Let's begin with the starting design, a 112-residue nanobody, and its target, an acyl-carrier protein from Bacillaceae.

Target sequence: MAVVIKEAIFTIFAEVLELEENEITFDFSKEEHSEWDSVNSLRLFTNIEEELDVRLDMNAFMNAATIREVVALVEAQQA

Starting nanobody: EVQLVESGGGLVQAGGSLRLSCVASGITISDHWLAWYRQPPGNERDWVATIRDGNIYYADSVKGRFTVSRDNAKNTLYLQMNSLEPEDTATYYCWDISVNIWGQGTLVTVSS

Here is the predicted structure of the unmutated complex.
Amino acid sequence: MAVVIKEAIFTIFAEVLELEENEITFDFSKEEHSEWDSVNSLRLFTNIEEELDVRLDMNAFMNAATIREVVALVEAQQA
Amino acid sequence: EVQLVESGGGLVQAGGSLRLSCVASGITISDHWLAWYRQPPGNERDWVATIRDGNIYYADSVKGRFTVSRDNAKNTLYLQMNSLEPEDTATYYCWDISVNIWGQGTLVTVSS
């Protein structure tokens, strides 16, 4: 199955954070978006692992500051 | 009715230990994503630990001092806290992420 990881992650972020997909970009950051707090971070983590069938490093994920960094973590597991 | 109920909080001296319990009723938690969070006074909730199946994850600030375990027969999640520090003072919550249910919290105060 071919999965476009970026698009799947953008969709998950929009759903968990209750935003429109056009508000989601690679530069979307925790610093600028209070919706991405520690509780929602864990929701994002669990949804990404379940929907994309990947195993991520939890501390690396919780320390990610932007969606670009999250995408990089997921792509590293798909390689 | 579905509930998570934390207990075991209290006042303890720095360097001491406490064990927190989170008893689930109305659901079976054995295969759920479960987490411990804590909320220090005047701050937001911080992640402490997460368990799913045999995988347990800890925040760096508690790694080596806190241990999560689960007793499926008692439908209970535990947090063993050792080498407690004043910075560990917080209300501790259990969270069943799979069904999005939180407990009421139990207060832990660590005195110097």

Every structure and binding effect here was predicted by computer, and none was measured. Residues are numbered sequentially along each chain, not by an antibody scheme.

The nanobody sat against a largely helical surface, using both its framework and its CDR loops. Its Y37, W95, I97 and W102 covered a hydrophobic patch around target V39 and L42, while its W47, T50 and Y57 gathered around target M58. Binder W33 rested on target F45 and T46, and binder R52 formed a salt bridge with target E50.

## Design 1: W33R and N55Q

The first design combined W33R in CDR1 with N55Q in CDR2, and it came out ahead in the prediction. Position 33 gave up its packing and a hydrogen bond to target E50 for a salt bridge with target E49, despite lying near positively charged target R55. Binder R52 also gained contacts with target E49 and F45. Position 55 made no steady contact before or after, so charge pairing seems the likelier explanation, though the substitutions weren't separated. This became the working design.

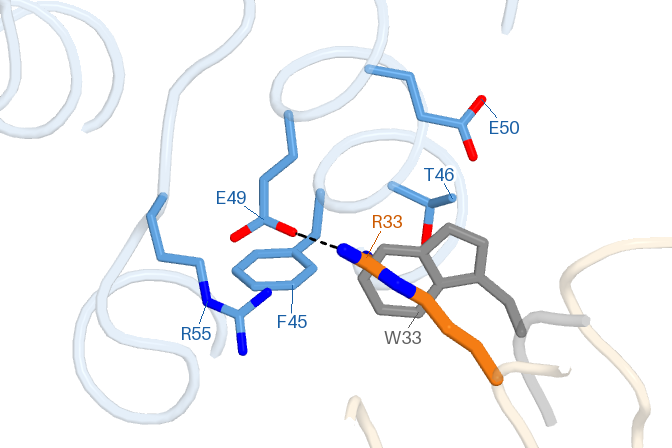
W33R beside target F45, T46, E49, E50 and R55, with the old side chain in gray, the new one in orange and target residues in blue. Here and below, any dashes link polar atoms that lie close in one sampled model; the text goes by what most predictions agree on, which may be fewer bonds.

## Design 2: W95E

W95E, in CDR3, was predicted to impair binding severely. The tryptophan had lain across target V39, L42 and R43, and with glutamate no reliable binding arrangement emerged. Any attraction to R43 apparently couldn't replace a broad hydrophobic ring.

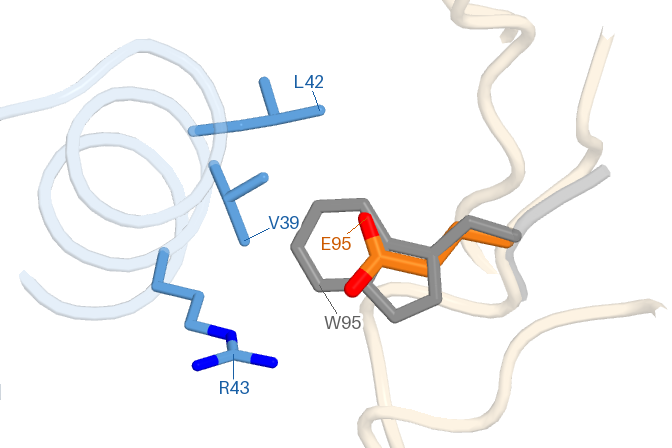
W95E with target V39, L42 and R43.

## Design 3: I97H

Further along CDR3, I97H gave a far poorer predicted binder. Isoleucine had nestled against target L42 and T46, whereas the histidine variant couldn't be placed with confidence. A flat, polar ring may fit that spot badly.

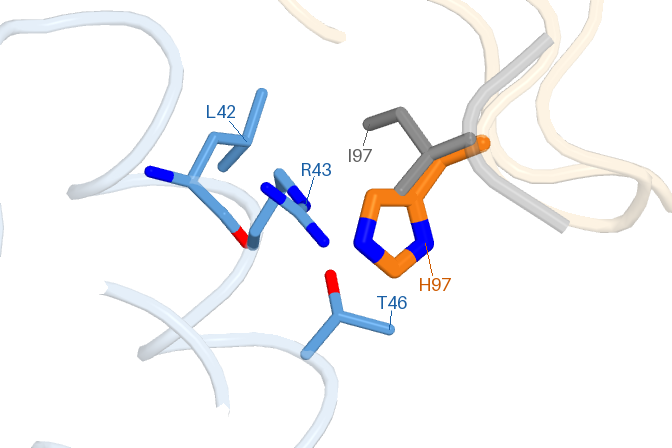
I97H laid onto the earlier design's pose, near target L42, R43 and T46.

## Design 4: W95L

Back at position 95, W95L fell far behind in the prediction. The model found no convincing pose once the ring covering target V39, L42 and R43 was gone. Leucine is hydrophobic too, which suggests that tryptophan's size and shape mattered as well.

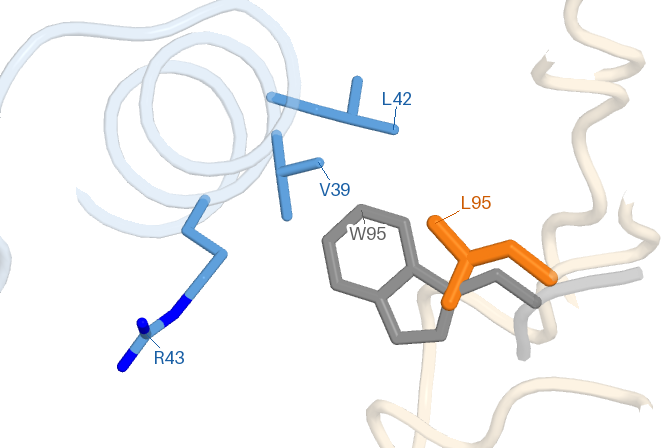
W95L beside target V39, L42 and R43.

## Design 5: W95D

W95D was greatly inferior by the score, and again the complex was uncertain. Aspartate is short and charged, an unlikely cover for target V39 and L42. The working design kept its tryptophan.

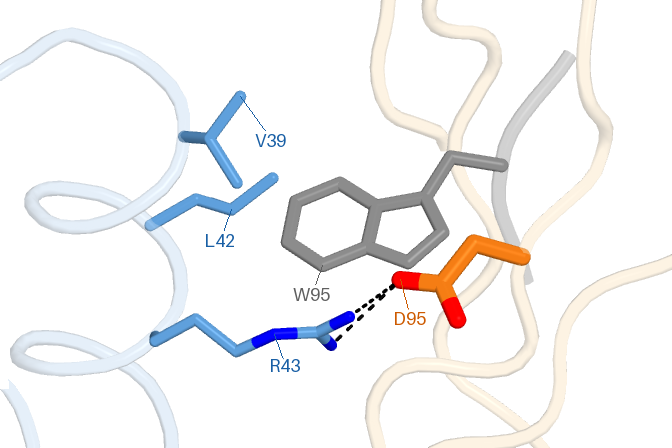
W95D shown against target V39, L42 and R43.

## Design 6: R52F

In CDR2, R52F made a poorer predicted binder. Phenylalanine preserved arginine's packing against target F45 and M58, but lost the contact with target R55, the salt bridge to E49 and the hydrogen bond to the L56 backbone. Binder Y58 also lost its bond to target N59, and binder I97 its contact with target T46. Packing alone seemed insufficient, and R52 stayed.

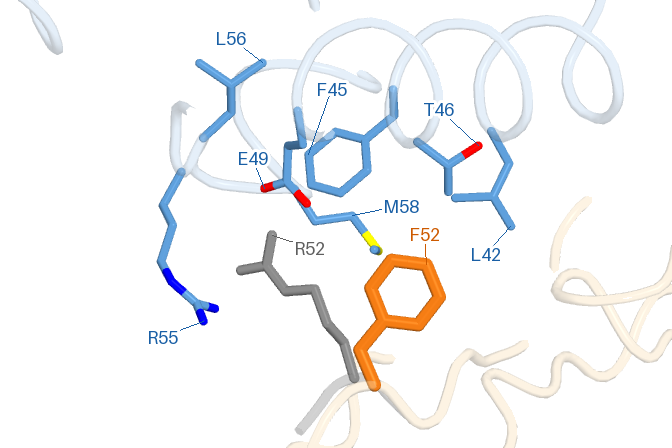
R52F among target F45, E49, R55, L56 and M58.

## Design 7: T50E

The CDR2 substitution T50E was predicted to impair binding greatly. The small threonine had touched target M58, and the variant had no dependable pose. A longer, charged side chain was probably hard to accommodate in those hydrophobic surroundings.

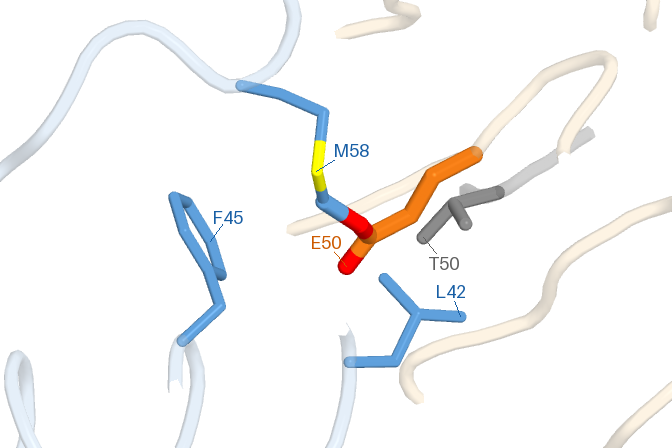
Binder T50E with target L42, F45 and M58.

## Design 8: Q55G

Q55G, also in CDR2, came out about level in the prediction. Neither residue held a steady target contact, which may explain the tolerance. Nearby, binder R33 gained a salt bridge to target E50, and the backbone of binder D53 bonded to target R55, while binder R52 stopped packing against that arginine. The working design retained Q55.

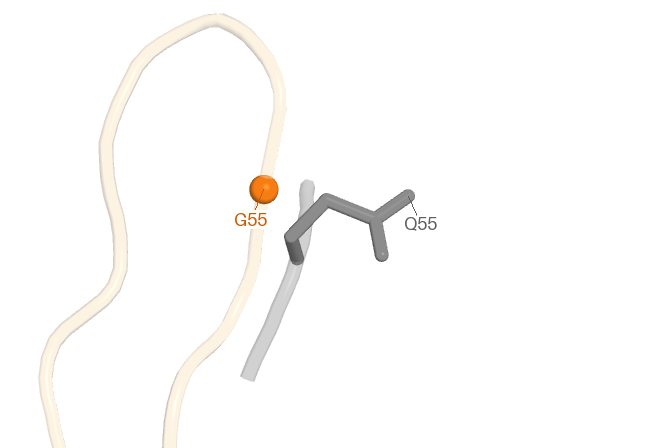
Q55G, with no target residue close enough to be drawn.

## Design 9: Y57R and I97L

Together, Y57R in CDR2 and I97L in CDR3 were far inferior by the score. Tyrosine had leaned on target M58, and isoleucine on target L42 and T46. With two changes and no trustworthy pose, we can't say which was responsible.

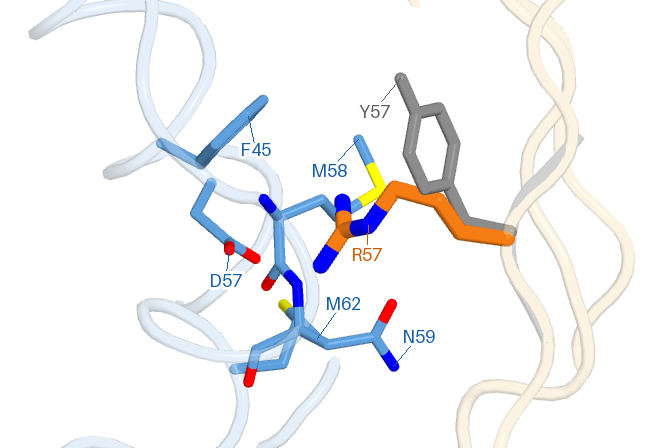
Y57R laid onto the earlier design's pose, near target F45, D57, M58, N59 and M62.

## Design 10: D53S

With D53S in CDR2, the nanobody was a much poorer predicted binder. Aspartate had rested against target R55 and formed a salt bridge with it; the serine variant couldn't be positioned reliably. Perhaps that negative charge helped binder R33 and R52 tolerate the target's arginine nearby.

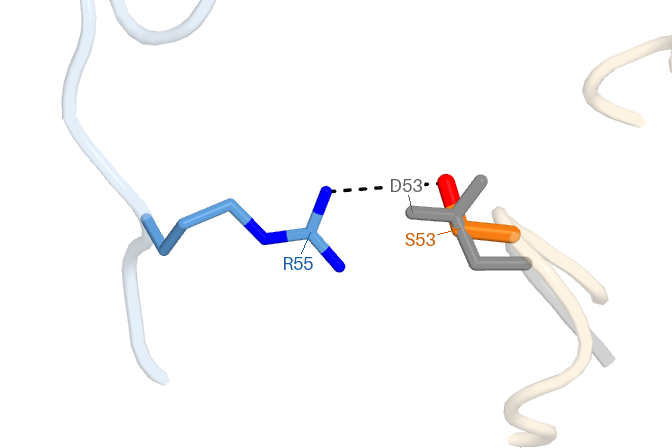
D53S next to target R55.

## Design 11: R33W and R52N

The pair R33W and R52N came out behind in the prediction. The restored tryptophan lay against target F45, T46, E49 and E50 and hydrogen-bonded to E50, which the asparagine only grazed. Both arginines' salt bridges to target E49 disappeared, as did the links from binder D53 to target R55 and from binder Y58 to target N59. The added packing apparently didn't repay those losses, and design 1 remained the working design.

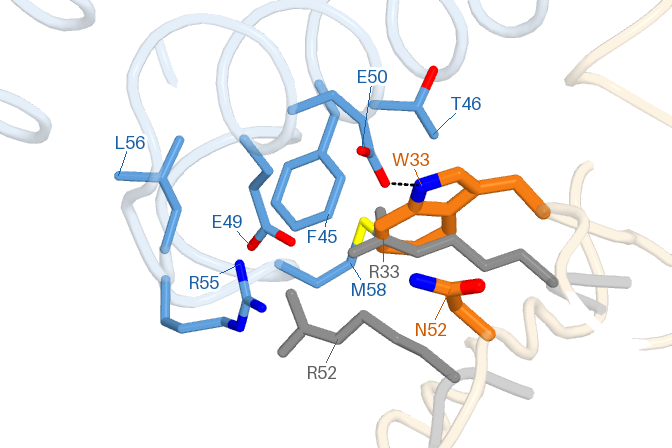
R33W and R52N with target F45, T46, E49, E50 and R55.

## Design 12: Y57Q

Y57Q, in CDR2, was predicted to improve binding. Where tyrosine had pressed against target M58, glutamine hydrogen-bonded to the backbone of target L56 and M58. Framework residues W47 and D60 gained contacts with target N59, and binder E44 no longer sat near the like-charged target D37. These changes seemingly outweighed the packing lost between binder T50 and target M58, and between binder R52 and target F45. Glutamine's amide can both donate and accept hydrogen bonds, which suits exposed backbone. The substitution joined the working design.

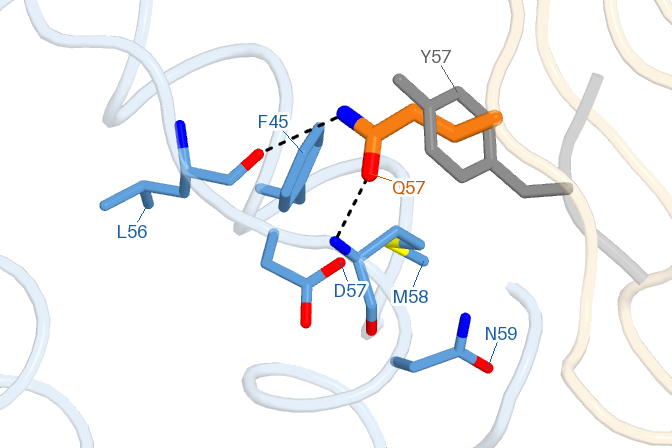
Y57Q alongside target F45, L56, D57, M58 and N59.

## Design 13: Q55E

In the same loop, Q55E was superior by the score. By now the glutamine had acquired a hydrogen bond to target R55, yet glutamate made no lasting contact, so the direct contacts don't explain the result. Longer-range attraction to that arginine is one possibility. Elsewhere, binder R52 regained its bond to the target L56 backbone, and a backbone hydrogen bond to target S38 passed from binder R45 to W47. Q55E was carried forward.

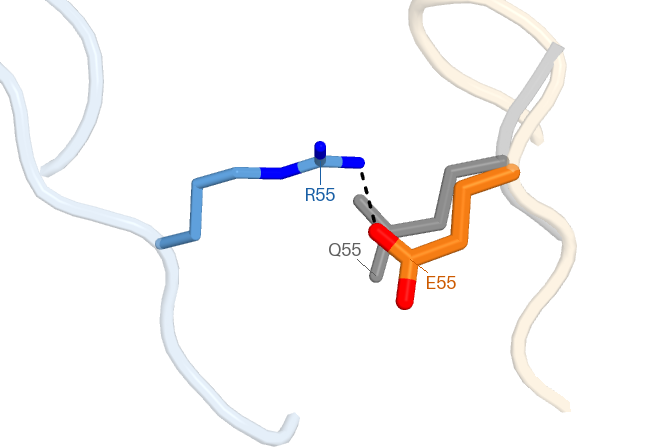
Binder Q55E and target R55.

## Design 14: R33W

On its own, the CDR1 reversion R33W came out far behind in the prediction. Arginine had lain against target T46 and E49 and formed salt bridges with E49 and E50; tryptophan kept only the T46 contact. Binder R52 lost its bond to target L56, although binder T50 and Q57 gained packing against target M58. This comparison isolated position 33, supporting the idea that the acidic patch favored a positive partner.

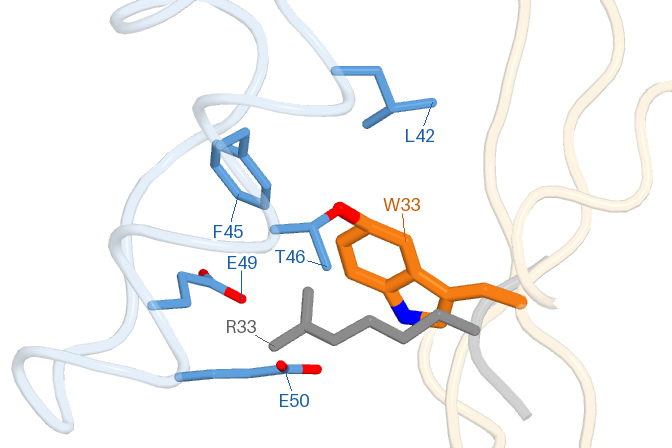
R33W with target L42, F45, T46, E49 and E50.

## Design 15: I97F and N100Q

Two CDR3 substitutions, I97F and N100Q, yielded a far poorer predicted binder. Isoleucine had fitted against target L42 and T46, while asparagine had merely brushed target R43. Crowding by phenylalanine is plausible, but the pose was uncertain and neither change was tested alone.

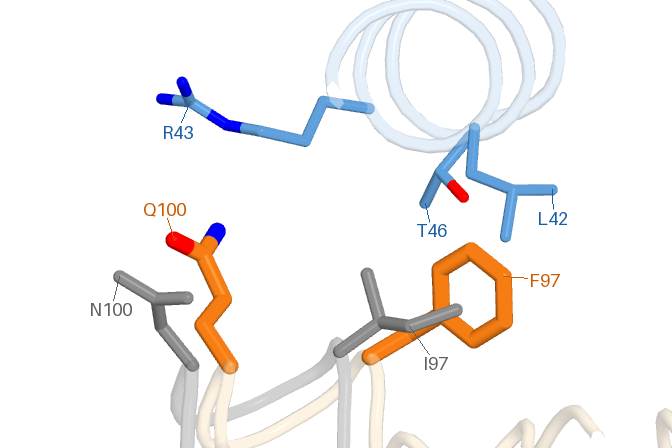
I97F and N100Q near target L42, R43 and T46.

## Design 16: R33N and W95P

R33N in CDR1, together with W95P in CDR3, was predicted to impair binding sharply. Neither new residue engaged the target steadily, so the salt bridges to target E49 and E50 vanished along with the cover over target V39, L42 and R43. Binder Q57 also lost its bond to target L56. Both substitutions may have contributed, and neither was kept.

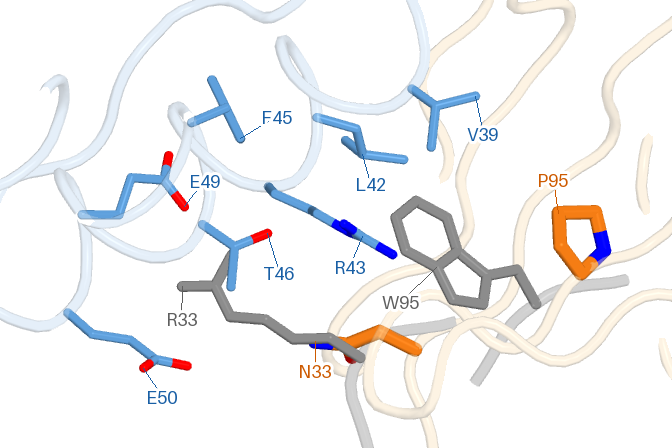
R33N and W95P with target V39, L42, R43, T46, E49 and E50.

## What the predictions favored

The best overall was design 13, carrying W33R, N55E and Y57Q relative to the start. It was a far better predicted binder than the starting nanobody, with a confidently modelled interface.

Final sequence: EVQLVESGGGLVQAGGSLRLSCVASGITISDHRLAWYRQPPGNERDWVATIRDGEIQYADSVKGRFTVSRDNAKNTLYLQMNSLEPEDTATYYCWDISVNIWGQGTLVTVSS

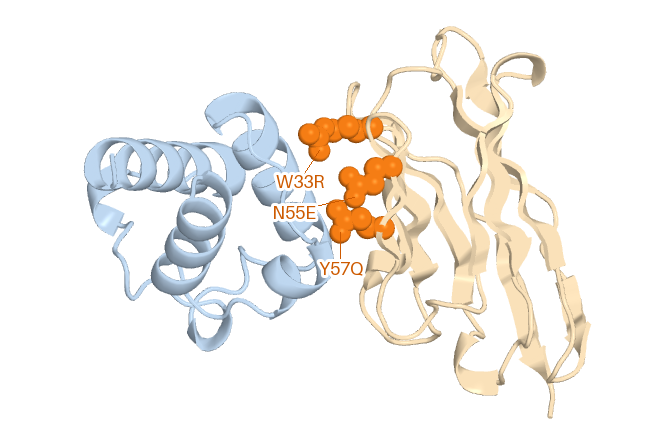
The whole final complex, with the target in pale blue, the binder in pale orange and side chains that differ from the start as orange spheres.

So what did this target want? Around its V39 and L42, the predictions favored hydrophobic cover from tryptophan at binder position 95 and isoleucine at 97, supported by framework Y37 and W102. Opposite target E49 and E50, they favored arginines at 33 and 52. Near target R55, they preferred acidic residues at 53 and 55, though neither held a steady contact in the final model. Along target L56 to M62, they favored glutamine at 57 to bond with the backbone, with binder W47 providing packing and binder Y58 and D60 bonding to target N59.

By the same predictions, the changes to avoid were shrinking or charging binder W95, putting histidine at 97, replacing the small T50 with glutamate, and removing the charges at 33, 52 or 53.